Mutating a minibinder against a RimI-like acetylase

The target is the ribosomal protein S18 acetylase RimI-like enzyme from Ruminiclostridium.

Target sequence: MLDINIEDDTLYIKSINKNSIGNIYSIYRNTYDFSFATGIFDLINYDQFSHQLSKFITRQEAFFLDICFKASGEAIGFVKGSIIQDEKIGWINSLAINKLYQRNGYGQKVMELLEKYLEQHFNITRNYLSVHKNNSAGIKFWSTCGYEECFNLSDICPDKSNQLIRFMYKDCSLI

Starting binder sequence: MRYEVVDVYGNTYVLPVTDDSQEFAVLARLRDDDGKTYVVPAILIVDPDGTVRLSPSDDDNLSPSDIEVVEVLELF

The two are predicted to dock like this:
Amino acid sequence: MLDINIEDDTLYIKSINKNSIGNIYSIYRNTYDFSFATGIFDLINYDQFSHQLSKFITRQEAFFLDICFKASGEAIGFVKGSIIQDEKIGWINSLAINKLYQRNGYGQKVMELLEKYLEQHFNITRNYLSVHKNNSAGIKFWSTCGYEECFNLSDICPDKSNQLIRFMYKDCSLI
Amino acid sequence: MRYEVVDVYGNTYVLPVTDDSQEFAVLARLRDDDGKTYVVPAILIVDPDGTVRLSPSDDDNLSPSDIEVVEVLELF
């Protein structure tokens, strides 16, 4: 797993450690609020969660980051994904912000910081993500972050005529 | 039936076969007729009969009929 540390005046975003697991698991268990963000629609026990996490952590070009307030140290969410560095491609697997702190611009801020970091340190020029077609709030959020739907751009994304999954992308080095 | 996918990191995924087709997001390496490769998002589909399909995406110069999937790079 990549070792990443990003901060601005308000937040720090850093690779998870043993102290992060409790808060992340609490989000994964909260299927009512976070199933679209985690991809987990049924209740998950700790053993199932730990198994998935340990598989993810062994990936060399993967990242799993805590999002914390600098002033208090309070964890407010996480972001995880991966890169294929020789192809200059990033993949945003999941972004979750605690419901208490949503609609405050933190998700957008996190993505701006992460995208810049991936470009500067790993030369990532395009990021991809998937979103469930019924997750209209997520689609709107990613559009606000500058992501575009792969709406049958036959050049970029698969045909989605019968699919539940939508792909979105953003080019990060155009200027 | 079970279907196993191995990614470029050596991670094995055992995909469930259910009563409905299941869709999984992947990054895949595709090969065109000229032998050039591209990395694109794709959908791995597991049908109820255990059939596995990969719905490759096109680039600017390809049609779906001209794309051969070479490998699954990442399963999400």

All structures and outcomes described here are computed predictions, not laboratory measurements.

The first mutant carries D59V, in a binder loop. Asp59 has no assignable contacts, because the starting design cannot be placed reliably on the target. The mutation is computed to be favorable, and this mutant becomes the reference, the best design so far, on which new mutations are made and judged. Val59 rests against target Cys150 and Tyr169, a patch that probably suits a nonpolar side chain better than a carboxylate.

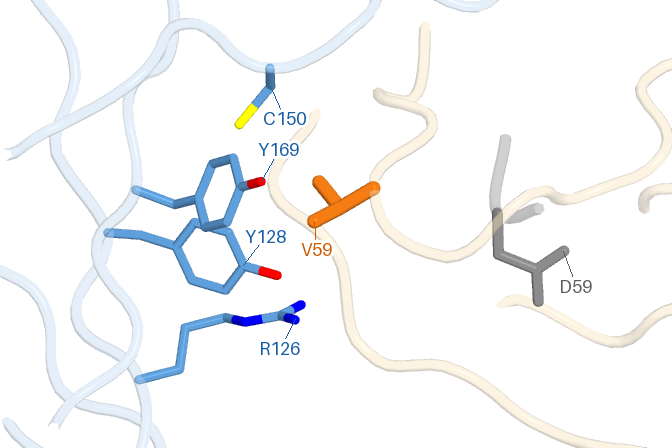
D59V near target Arg126, Tyr128, Cys150 and Tyr169 (blue), with the old side chain gray, the new one orange and the old binder overlaid on the new pose. In every panel, a dashed line is a polar contact in that particular model; the text follows the consensus of the predictions, so the two can differ.

Next come R29W and I45F. Binder Arg29 forms a salt bridge with target Glu87, while Ile45 grazes target Asp159, Ser161 and Gln163. The pair is computed to be neutral, so the reference stays. Phe45 meets target Cys157, but Trp29 finds no lasting partner, and binder Ser55 loses its hydrogen bond to target Gln163. Gains and losses may cancel.

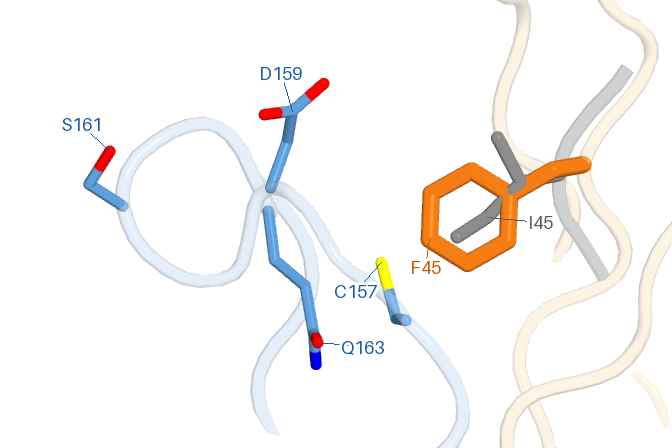
I45F beside target Cys157, Asp159, Ser161 and Gln163.

I43V and D58S alter binder Ile43, which contacts target Gln163, Ile165 and Phe167, and Asp58, which touches target Leu153 and shares a backbone hydrogen bond with Phe151. This mutant is computed to be favorable and becomes the reference. Val43 retains the Ile165 and Phe167 contacts, and Ser58 keeps both interactions. Binder Ser55, Pro56 and Val59 gain packing, although Val59 leaves target Cys150 and Asp60 loses a salt bridge. The smaller side chains may let this stretch settle better.

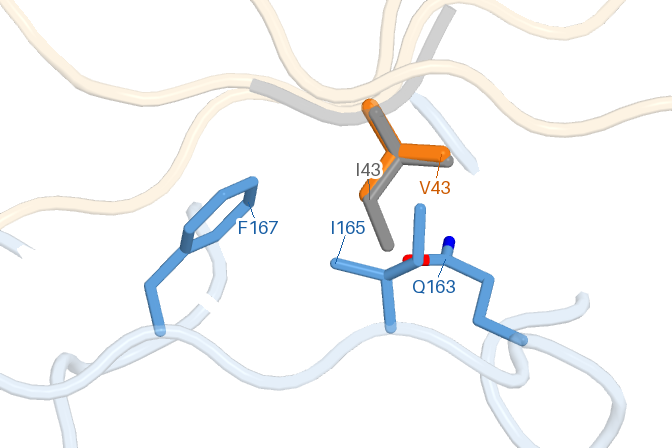
I43V facing target Gln163, Ile165 and Phe167.

V43L revisits binder Val43, now against target Ile165 and Phe167, while N61F replaces an asparagine lying on target Phe151. The combination is computed to be unfavorable and is dropped. Both new residues keep those partners and Leu43 adds target Gln163, but binder Glu23 stops packing against Ile165. Leucine's different shape may crowd this patch.

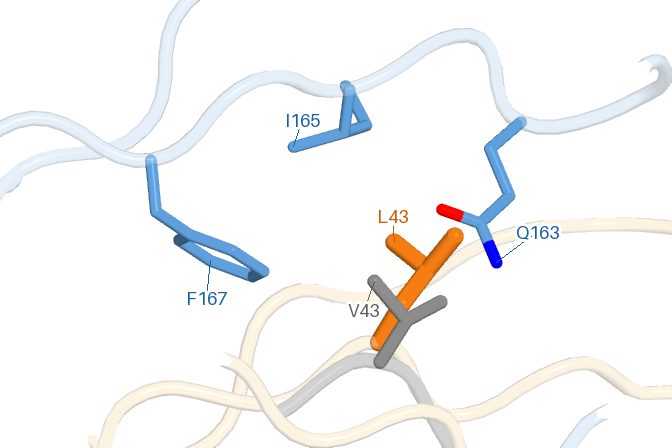
V43L with target Gln163, Ile165 and Phe167.

Another mutant combines A25G, P41Y and N61F. Binder Ala25 and Pro41 both sit against target Trp91 and Phe167, Pro41 also meets target Tyr128, and Asn61 contacts target Phe151. Computed to be strongly unfavorable, the set is discarded. No reliable binding pose remains. Tyrosine may be too bulky for this aromatic cluster, and glycine may both remove packing and loosen its strand.

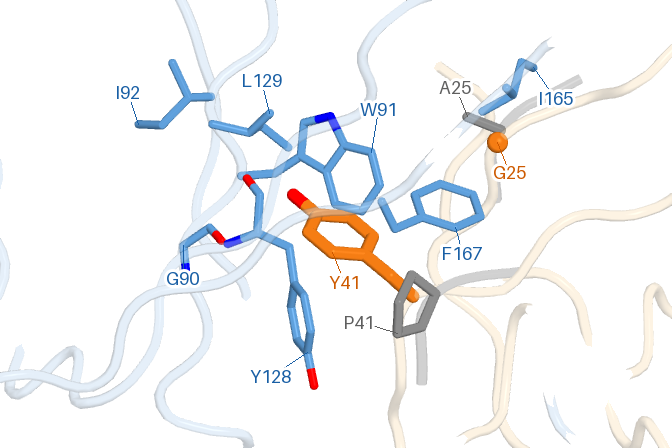
P41Y and A25G overlaid on the reference pose, near target Trp91, Tyr128 and Phe167.

L30M, S55H and S57I all fall in binder strands. Leu30 skims target Leu153, Ser55 touches target Cys157 and hydrogen-bonds to Gln163, and Ser57 hydrogen-bonds to target Asn152. The result is computed to be unfavorable, and the reference stands. In a shifted pose, Met30 has no stable contact, His55 meets target Ile156 and Cys157, and Ile57 meets target Cys150, Leu153 and Phe167. This packing apparently cannot repay the loss of both serine hydrogen bonds and of contacts made by binder Val43 and Val59.

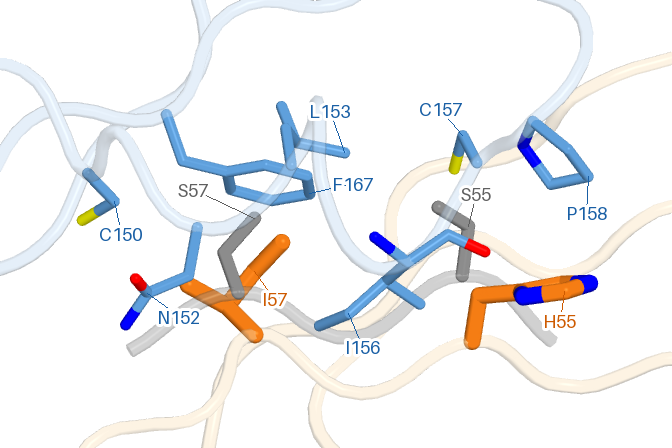
S57I and S55H among target Cys150, Asn152, Leu153, Ile156, Cys157 and Phe167.

V26F, P41N and S65Y follow. Binder Val26 brushes target Trp91, Pro41 sits in the aromatic cluster, and Ser65 has no persistent partner. The trio is computed to be strongly unfavorable and is not kept. The binder can no longer be placed with confidence. A polar amide may be a poor substitute for proline against aromatic rings, though the other mutations could contribute.

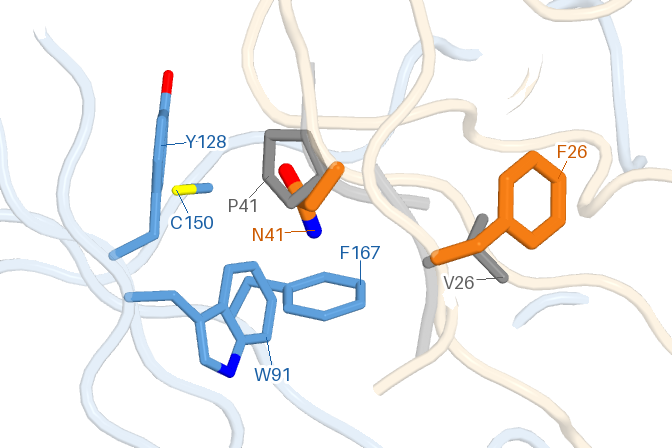
P41N and V26F overlaid on the reference pose, near target Trp91, Tyr128 and Phe167.

Y9E, L62I and P64Q change binder loops. Tyr9 lightly touches target Glu61, Leu62 grazes target Leu153, and Pro64 lies against target Leu153, Asp155 and Ile156. The effect is computed to be neutral, leaving the reference in place. Ile62 and Gln64 both contact Leu153, binder Leu27 reaches target Tyr128, and binder Glu74 gains a hydrogen bond to target Ser82. Repulsion between the new Glu9 and target Glu61 may offset these gains.

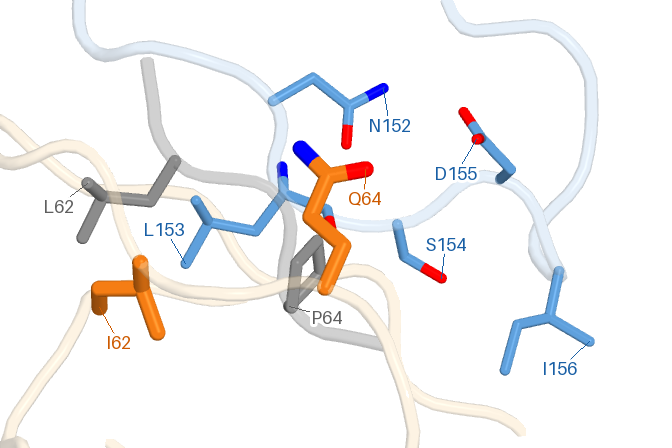
P64Q and L62I beside target Leu153, Asp155 and Ile156.

P41L replaces the binder proline on target Trp91, Tyr128 and Phe167, and D60G removes an aspartate that skims target Phe151 and Leu153. The pair is computed to be unfavorable and is set aside. Leu41 keeps the aromatic partners, while Gly60 has no lasting contact. The pose moves, and despite new contacts elsewhere, binder Leu27 loses target Ile84 and binder Arg29 loses its salt bridge. Leucine plausibly has suitable chemistry but takes too much room.

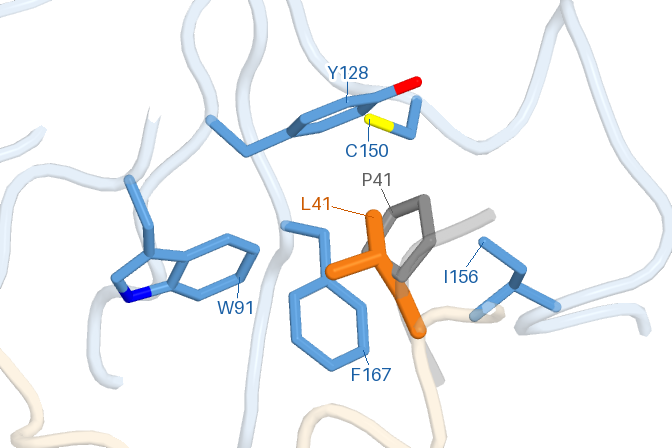
P41L against target Trp91, Tyr128 and Phe167.

In the mutant with L27V and E74P, the replaced leucine contacts target Ile84 and Trp91, and the glutamate forms a salt bridge with target Arg59. The change is computed to be neutral, and neither mutation is retained. Val27 keeps only Trp91, while Pro74 meets target Asn93 and makes a backbone hydrogen bond to target Ser130. The shifted binder seems to trade its Arg29 and Glu74 salt bridges for contacts of similar worth.

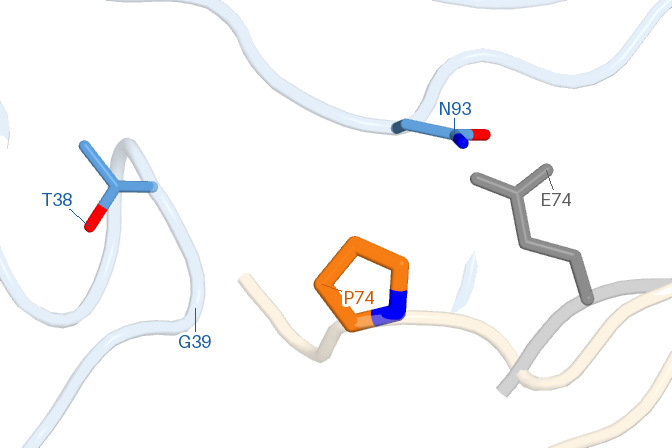
E74P near target Thr38, Gly39 and Asn93, with the old binder overlaid on the new pose.

P41W, A42V and P56L arrive together. Binder Pro41 occupies the aromatic cluster, Ala42 brushes target Phe167, and Pro56 contacts target Leu153 and Ile156, pairing its backbone with that of Leu153. This mutant is computed to be strongly unfavorable and is dropped. It has no dependable pose, which again suggests limited space at binder position 41, although disturbing Pro56 could also matter.

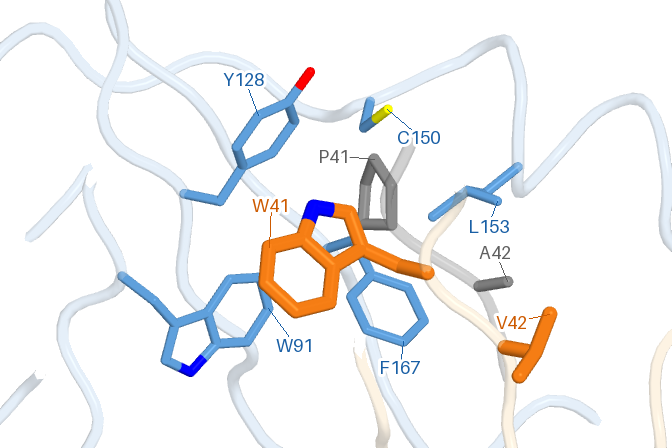
P41W and A42V with target Trp91, Tyr128 and Phe167.

Next are E23R, P41Y and N61P. Binder Glu23 lies along target Gln163, Leu164 and Ile165, hydrogen-bonding to the backbone of the latter two. Pro41 faces the aromatic cluster, and Asn61 touches target Phe151. The reference holds, as the set is computed to be strongly unfavorable. No trustworthy pose emerges. Arginine cannot accept hydrogen bonds as glutamate does, which may compound crowding by tyrosine.

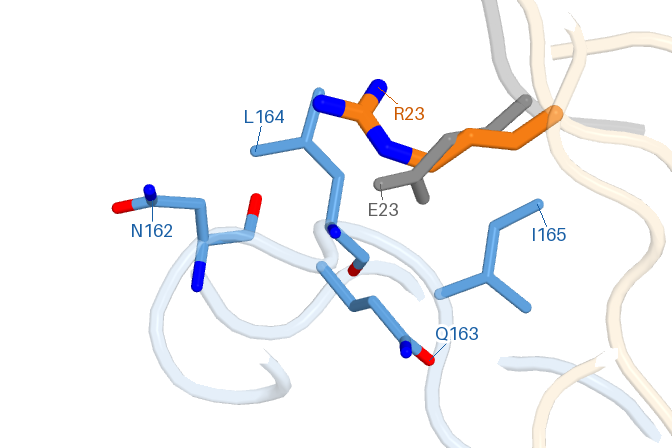
E23R overlaid on the reference pose, beside target Asn162, Gln163, Leu164 and Ile165.

F24Y, V26L and P64L affect binder Phe24 and Val26, which graze target Ile165 and Trp91 respectively, and Pro64, which rests on target Leu153, Asp155 and Ile156. Together they are computed to be strongly favorable, giving a new reference. Tyr24, Leu26 and Leu64 touch the target only lightly. Binder Leu27 gains target Tyr128 and binder Glu74 bonds to target Ser82, while binder Val39 loses packing. The same gains appear in the neutral mutant containing P64Q, so contacts alone do not explain this result.

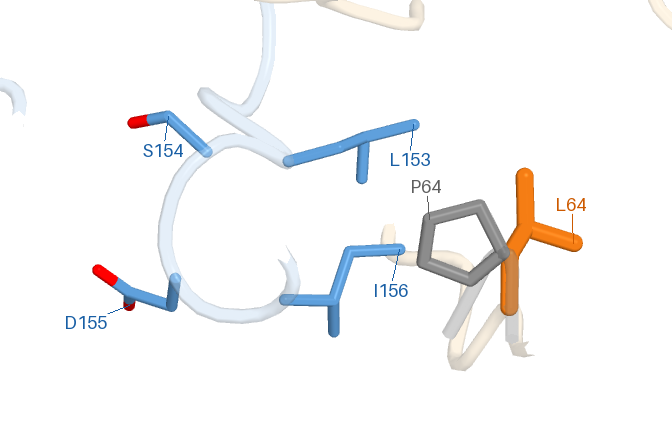
P64L near target Leu153, Ser154, Asp155 and Ile156.

S55D, on its own, replaces the binder serine that hydrogen-bonds to target Gln163. It is computed to be strongly unfavorable and is rejected. Asp55 merely brushes Gln163, the pose shifts, and binder Pro56 loses its backbone bond to target Leu153. As histidine also forfeits the Gln163 bond, this site probably prefers a small, neutral hydroxyl.

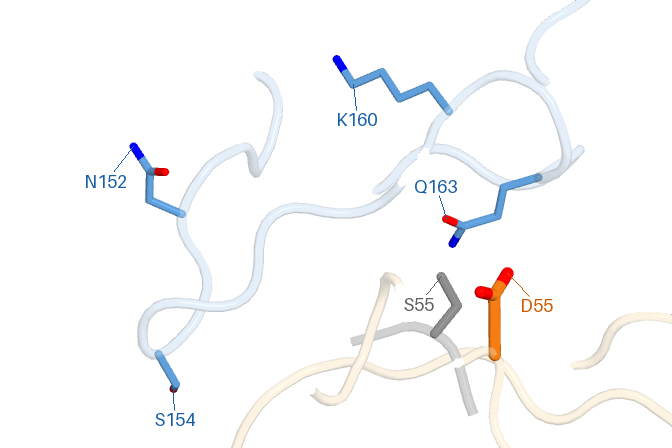
S55D among target Asn152, Ser154, Lys160 and Gln163.

E74R reverses the charge of binder Glu74, which forms a salt bridge with target Arg59 and a hydrogen bond with target Ser82. The reversal is computed to be strongly unfavorable and is not kept. Arg74 bonds instead to target Phe36 and Ser130, and the displaced binder loses its backbone bonds to target Phe151 and Leu153. Since proline is tolerated here alongside L27V, the cost likely comes from arginine's charge or length more than from the missing salt bridge.

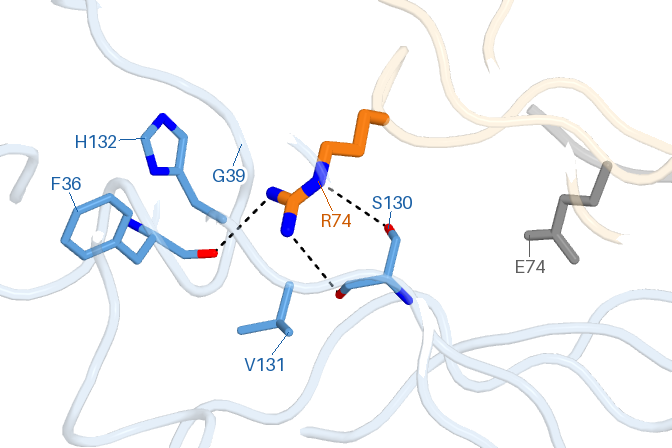
E74R near target Phe36, Gly39 and Ser130, with the old binder overlaid on the new pose.

The best design overall carries F24Y, V26L, I43V, D58S, D59V and P64L. Relative to the start, it is computed to be strongly favorable, and its interface is predicted with confidence.

Final binder sequence: MRYEVVDVYGNTYVLPVTDDSQEYALLARLRDDDGKTYVVPAVLIVDPDGTVRLSPSSVDNLSLSDIEVVEVLELF

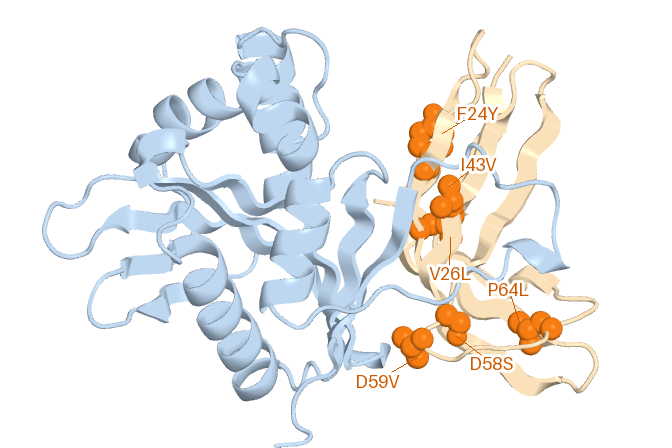
The final complex, with the target pale blue, the binder pale orange and the mutated side chains as orange spheres.

Against this target, the predictions favor a compact nonpolar face, with binder Ala25, Leu27, Pro41 and Val43 covering target Trp91, Tyr128, Ile165 and Phe167. They prefer valine to aspartate at binder position 59, beside target Tyr169, the only gain traced to a single mutation. Around this core, binder Glu23 bonds to the target backbone, Ser55 to target Gln163, and the backbones of Pro56 and Ser58 to target Leu153 and Phe151. Binder Arg29 and Glu74 complement target Glu87 and Arg59, though these salt bridges appear exchangeable for other contacts. Binder Tyr24, Leu26 and Leu64 are favored as a group despite little direct contact.

The predictions argue against aspartate at binder position 55 and arginine at 74. They also disfavor every mutant with a larger or more polar residue in place of Pro41, although that position is never changed alone. Extra packing seems a poor trade when it costs the hydrogen bonds that position the binder.